# Fitting a helical minibinder to a Shewanella SMI1/KNR4 family protein

How do you cover exposed hydrophobic side chains when acidic and polar groups lie right among them? Burying nonpolar surface is usually favorable, but a polar group stripped of water needs a new partner. This site on a Shewanella SMI1/KNR4 family protein posed that problem for a 73-residue minibinder.

Target sequence, possibly a single domain: MDSLLDTLRMLKKYQDDLYCNPPATEAQIDQLLNVWESIPPDLLPSDYLDLLRYANGIQINNVILNSIDELLHCSLEQDDFLQLGHEGNLDSIVFHLPSAEYRVVNFFDLRETFESFEHLKDLIAYLLREQGIMS

Starting binder: SVYEALAEAKELAKSGNLKELKEALEKFEEDGEKEIKEAEDSNEFDRRRIIFEYDFGHQAFTVLIESLEEQQQ

A model of the two together, with the target as the first chain:
């Protein structure tokens, strides 16, 4: 099943409740990939990179999903996590490279995991439900 | 950036540097006021996002400072 298509379908269905930035350009994507050059391409979250081509940053009430500008300024030198966003209750949204999972974790301790999702669509559905947008 | 400031704040808290952590918060608040003011002419999405990010960071600094104050008493 194509996780990106399901993700885009959900985002379009609820678009009046979201704030979506314009799509990322390929030059912006290339800039991000240069910053992430130490990460083997097979480990990168390809669906999230494709999401940036749809909307370069998204806000879902108290949830921020990072734009490329924000991703460029996140620390990459520590641990096995890509910082993808955060919630206003001091949670982080990360991608855990070794397990290839999206996770909601404690901002102060990225190893304290509250939720895990193998697919981007499941993360997005969780965020929409948790923010009261989707039943 | 907010993420860079928070990474530094976490390190200061780990090291027990309460005075430096409070000074970092003051700088963070000053930087936030400037960035929000500079965003007054930006589109609504960018402005809301900046305000939200600095609110998030302020909450995080507050937790770190309060936790360290409790540990040192």

All structures and outcomes here came from computation, not experiment.

## Helix 3 and the target's strands

The first design made Phe45Gly in binder helix 3, where the phenylalanine had rested against target Tyr19. It scored above the start and became the running best. Glycine hardly reached Tyr19, while binder Glu53 gained a hydrogen bond to target His86. Glycine usually destabilizes a helix, so the gain may mean that the bulky ring had hindered the binder's seating.

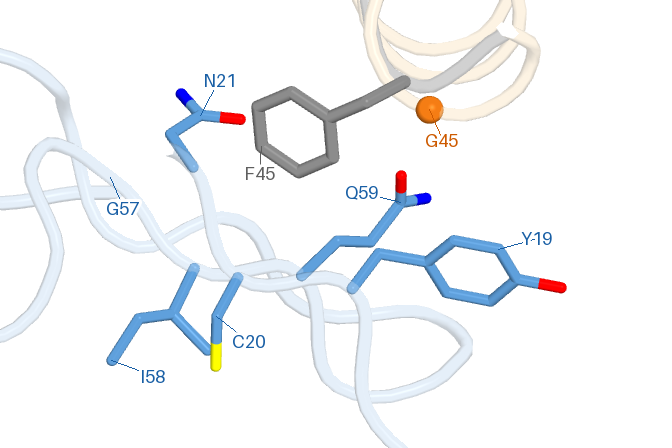
Phe45Gly, with the old side chain in gray, the new residue in orange, and target residues including Tyr19, Asn21 and Gln59 in blue. Dashes in these pictures mark polar contacts in a single prediction; the text counts only contacts that most of the models share.

With Gly45 carried forward, Thr62Glu changed a helix 3 residue that had no lasting contact with the target. The score was essentially unchanged, and threonine stayed. Glutamate found no partner either, which probably explains the indifference.

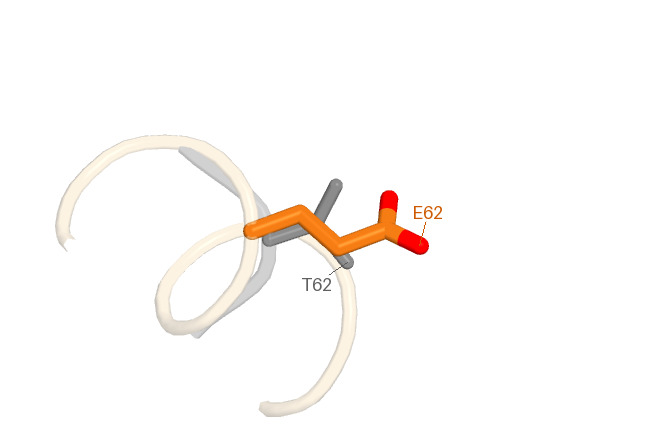
Thr62Glu, with no target residue near enough to draw.

Phe52Tyr added a hydroxyl to a helix 3 ring that lay against target Asn62 and Ile64. This design came out level with the running best and was not kept. Tyrosine left Ile64 for a polar patch formed by target Gln59, Asn61 and Asn62. Binder Tyr3 and Glu53 lost their hydrogen bonds to target His86, but new packing appeared elsewhere, so the changes may have cancelled.

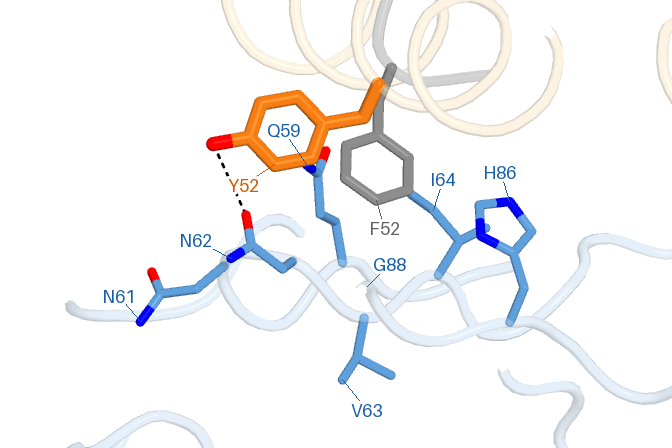
Phe52Tyr beside target Gln59, Asn61, Asn62, Ile64 and His86.

## Around the target's phenylalanine loop and His73

Farther along helix 3, Leu64Gln replaced a leucine that touched target Phe108. It scored far below the running best, and the binder could no longer be placed reliably on the target. That left no new contacts to interpret, though a polar amide would plausibly cover an aromatic ring less well than leucine.

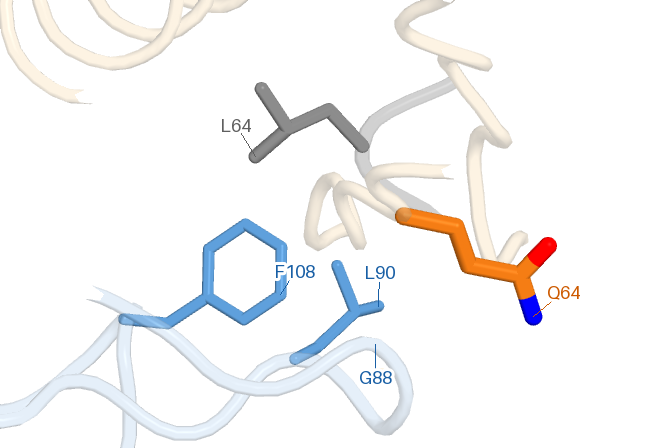
Leu64Gln laid onto the earlier design's pose, near target Gly88, Leu90 and Phe108.

One turn back, Ala60Val enlarged a side chain that met target Phe107 and Phe108. The result fell below the running best. Valine still touched both rings, so lost contacts were not the explanation. Its branched side chain may have crowded the space or suited the helix less well.

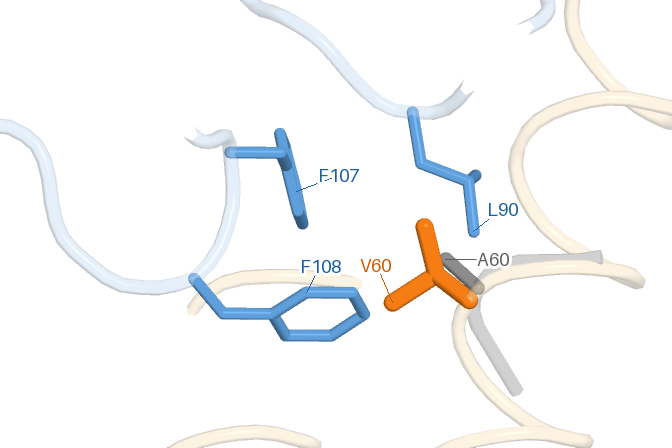
Ala60Val with target Leu90, Phe107 and Phe108.

In binder helix 1, Glu4Thr shortened a residue that leaned on target His73. The design scored about the same as the running best, so Glu4 remained. Threonine only grazed the histidine, suggesting that this contact contributed little.

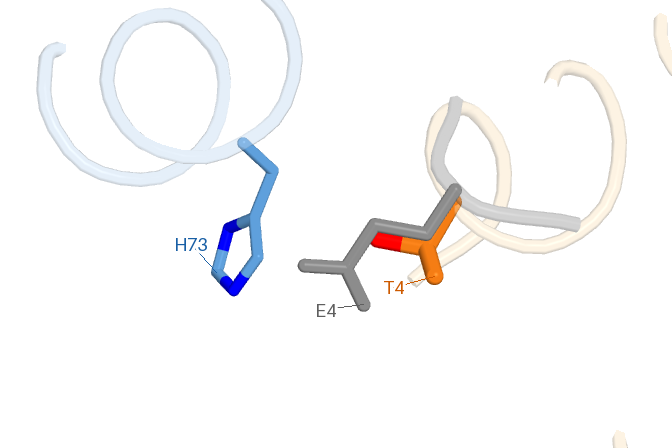
Glu4Thr next to target His73.

Phe56Asn changed a helix 3 ring that sat among target His86, Glu87, Leu90 and Phe107. The score landed far below the running best. Asparagine reached only target His86 and Gly88. Binder Gln59 also lost target Leu90, binder Ala60 lost target Phe108, and binder Tyr3 lost its hydrogen bond to His86. A small polar group apparently could not replace a ring that bridged the strand and the hydrophobic loop.

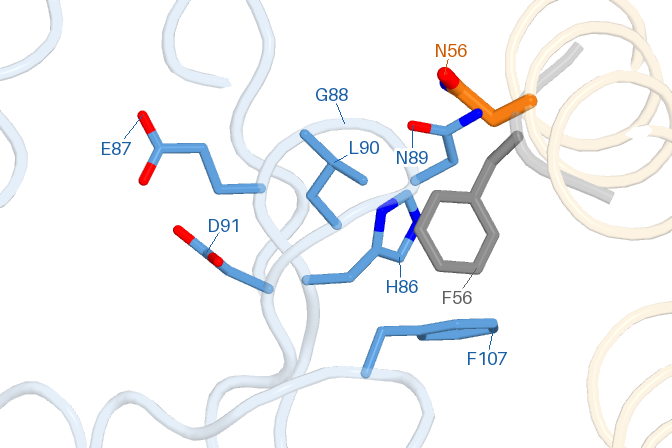
Phe56Asn among target His86, Glu87, Gly88, Leu90 and Phe107.

Back on helix 1, Lys10Trp replaced a lysine that lay along target Phe107 and Phe108 and donated a hydrogen bond to the Phe107 backbone. This design scored far below the running best. Tryptophan retained only the Phe108 contact. Lysine offers a flexible hydrocarbon stem with a polar tip, and the rigid indole probably could not follow the same path.

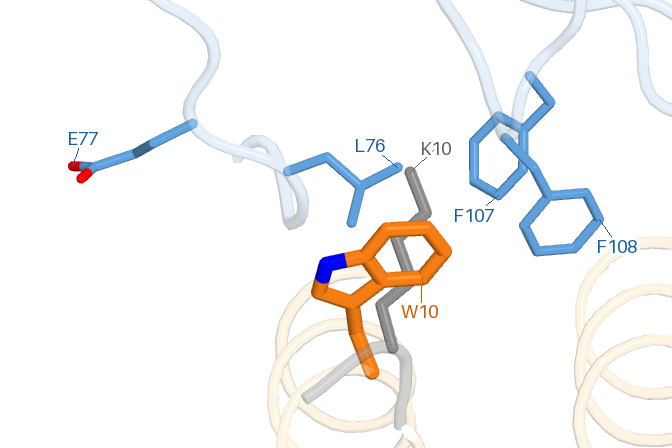
Lys10Trp near target Leu76, Glu77, Phe107 and Phe108.

## The surface around target Glu70 and Tyr19

Arg49His altered a helix 3 arginine that touched target Gly57 and Ile64, hydrogen-bonded to the backbone of target Leu65, and formed a salt bridge with target Glu70. It scored below the running best. Histidine kept Ile64 and made a hydrogen bond to Glu70, but the salt bridge and backbone bond were gone. A shorter, mostly neutral side chain seemed only a partial substitute.

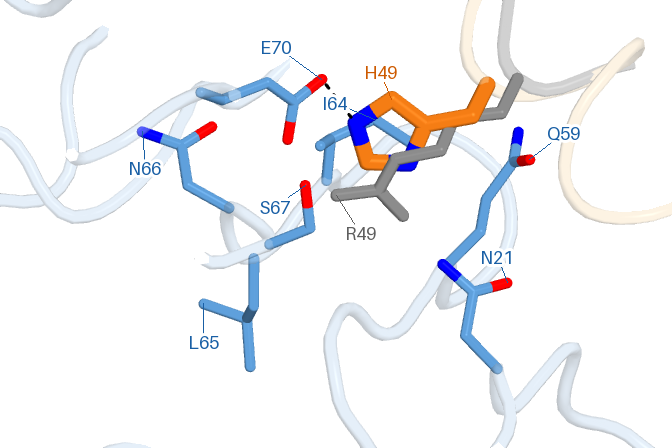
Arg49His with target Ile64, Leu65, Asn66 and Glu70.

Arg49Ile put a purely hydrophobic residue in place of the same arginine. Its score also came in below the running best. Isoleucine touched only target Ile64, and extra packing by binder Tyr3 and Phe52 apparently did not make up for the missing polar interactions.

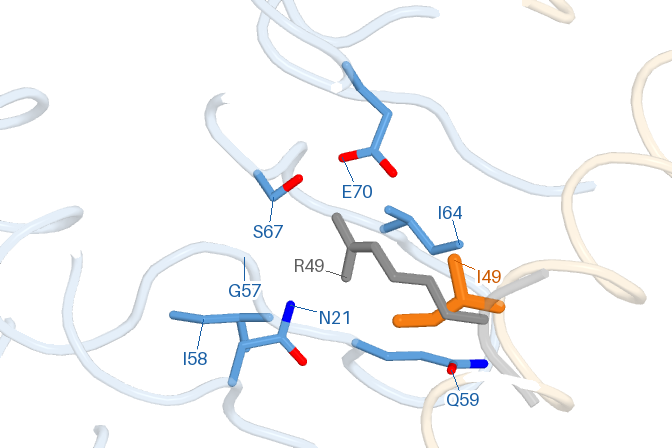
Arg49Ile with target Gly57, Ile64 and Glu70.

Arg49Thr exchanged that arginine for a small hydroxyl-bearing residue. Again the running best scored above the variant. Threonine likewise met only target Ile64. All three replacements preserved that contact, which suggests that arginine's advantage lay in its charge and its reach to the target backbone.

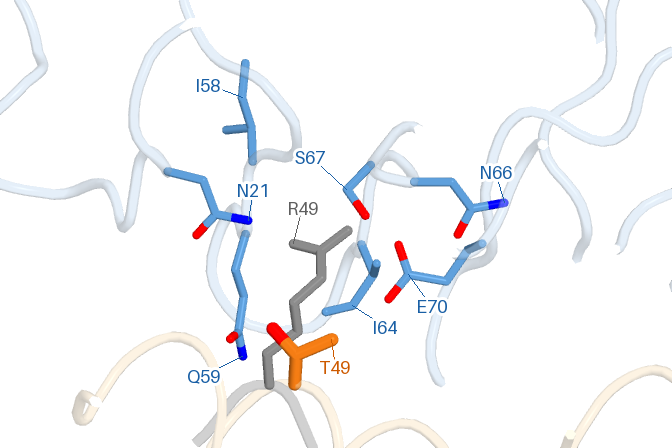
Arg49Thr with target Ile64, Asn66, Ser67 and Glu70.

Next door, Arg48Phe replaced an arginine that both lay against target Tyr19 and hydrogen-bonded to it. The design scored far below the running best. No trustworthy bound arrangement emerged, so the cause remained uncertain. Phenylalanine may have lacked the flexibility or polarity needed there.

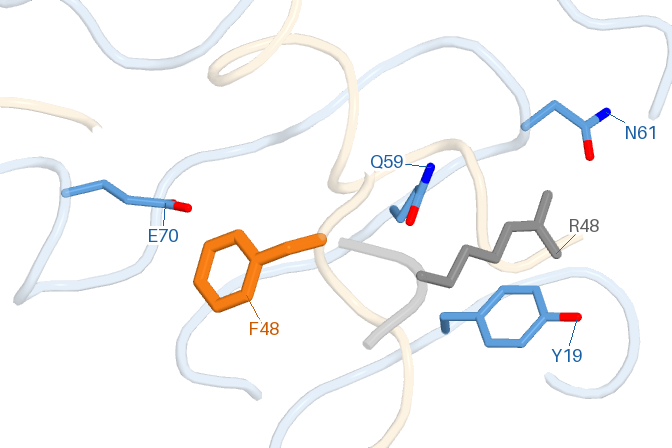
Arg48Phe laid onto the earlier design's pose, near target Tyr19, Gln59, Asn61 and Glu70.

Glu53Tyr changed a helix 3 glutamate that hydrogen-bonded to target His86 and sat near the similarly charged target Glu70. It scored far above the running best and took its place. Tyrosine lay against target Ile64, Glu70 and His86 and formed a hydrogen bond with target Asn66. Binder Glu44 also engaged target Tyr19, while a few contacts elsewhere lapsed. The mutation probably relieved charge repulsion while supplying a ring for the nonpolar surface and a hydroxyl for its polar border, although these contributions were not separated.

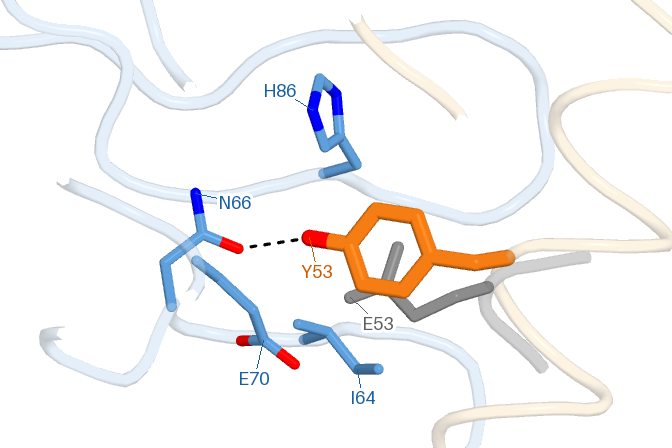
Glu53Tyr among target Ile64, Asn66, Glu70 and His86.

## The flanks and middle of helix 3

On the binder now carrying Gly45 and Tyr53, Asn43Ser changed a loop residue just before helix 3 that had no persistent target contact. It roughly tied the running best and was not adopted. Serine made no stable contact either. Binder Tyr53 traded its packing against target His86 for a hydrogen bond to target Glu70, with no evident net effect.

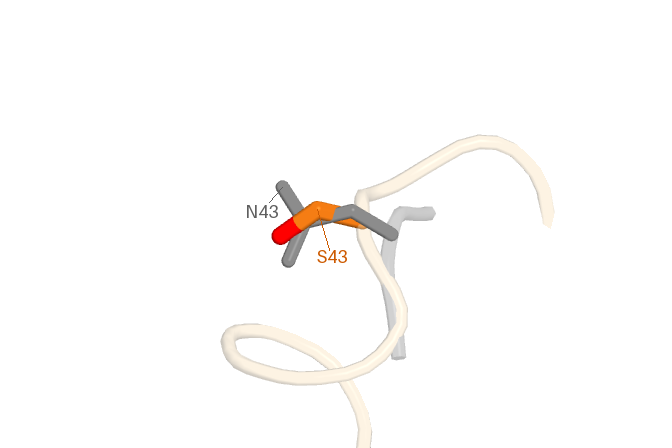
Asn43Ser, with no target residue close enough to show.

Gln71Glu added a charge at the far end of helix 3, where glutamine had no regular partner on the target. The score hardly moved, and Gln71 stayed. Glutamate was equally unengaged, as might be expected so far from the interface.

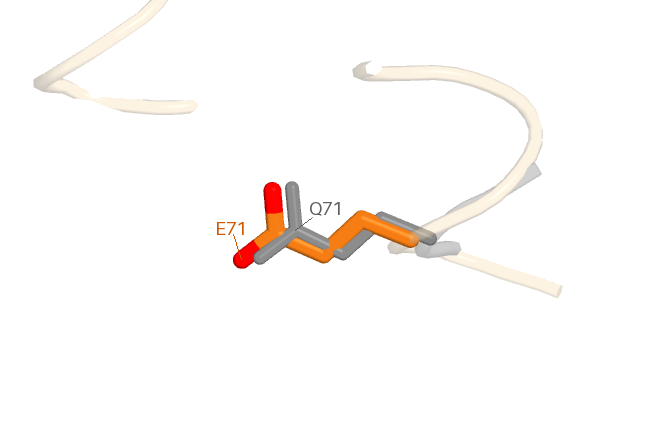
Gln71Glu, with no target residue within drawing range.

Phe52Leu replaced a ring that by then touched target Asn62, Val63, Ile64, His86 and Gly88. This design scored on a par with the running best, which remained in place. Leucine held only Ile64, but the backbone of binder Gly45 gained a hydrogen bond to target Gln59, and binder Tyr3 shifted its packing from target His86 to Asn66 and Gln83. Together with the earlier tyrosine result, this suggested that the interface could adjust around different sizeable residues here.

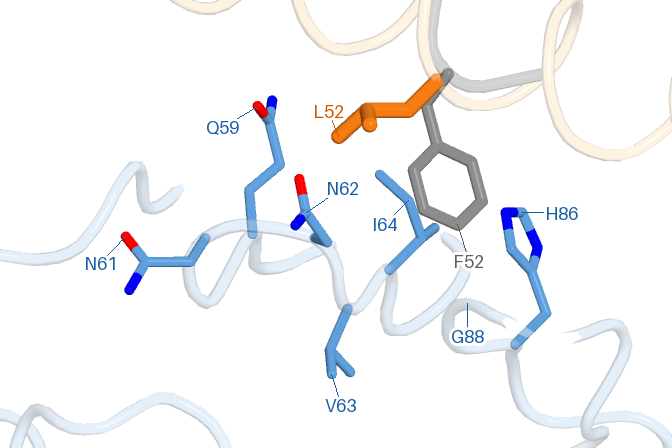
Phe52Leu beside target Asn62, Val63, Ile64, His86 and Gly88.

## The interface as a whole

The best design overall combined Phe45Gly and Glu53Tyr. It scored far above the start, and its interface was predicted with confidence.

Final binder: SVYEALAEAKELAKSGNLKELKEALEKFEEDGEKEIKEAEDSNEGDRRRIIFYYDFGHQAFTVLIESLEEQQQ

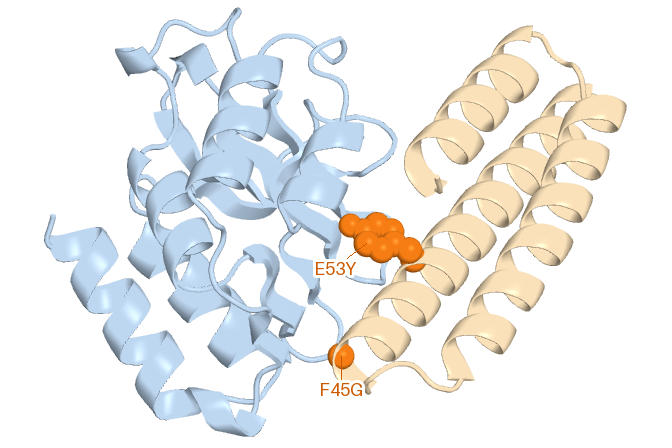
The final complex, with the target in pale blue, the binder in pale orange, and the Phe45Gly and Glu53Tyr sites as orange spheres.

The predictions favored close nonpolar cover for target Leu90, Phe107 and Phe108, with a large ring at binder position 56, a small alanine at 60, leucine at 64 and a slender lysine at 10. Around target Ile64 and Glu70, they favored a long, positive arginine at binder position 49 and tyrosine in place of an acid at 53. Near target Tyr19, they preferred arginine at binder position 48 and glycine at 45 over phenylalanine at either. Binder Lys10 and Arg48 kept their packing but not their hydrogen bonds in the final model, so shape may have mattered as much as polarity there.

Binder positions 4, 43, 52, 62 and 71 tolerated the mutations tried without benefiting. What the predictions argued against was polar amides at 56 or 64, extra bulk at 10 or 60, a shorter side chain at 49, and a negative charge facing target Glu70.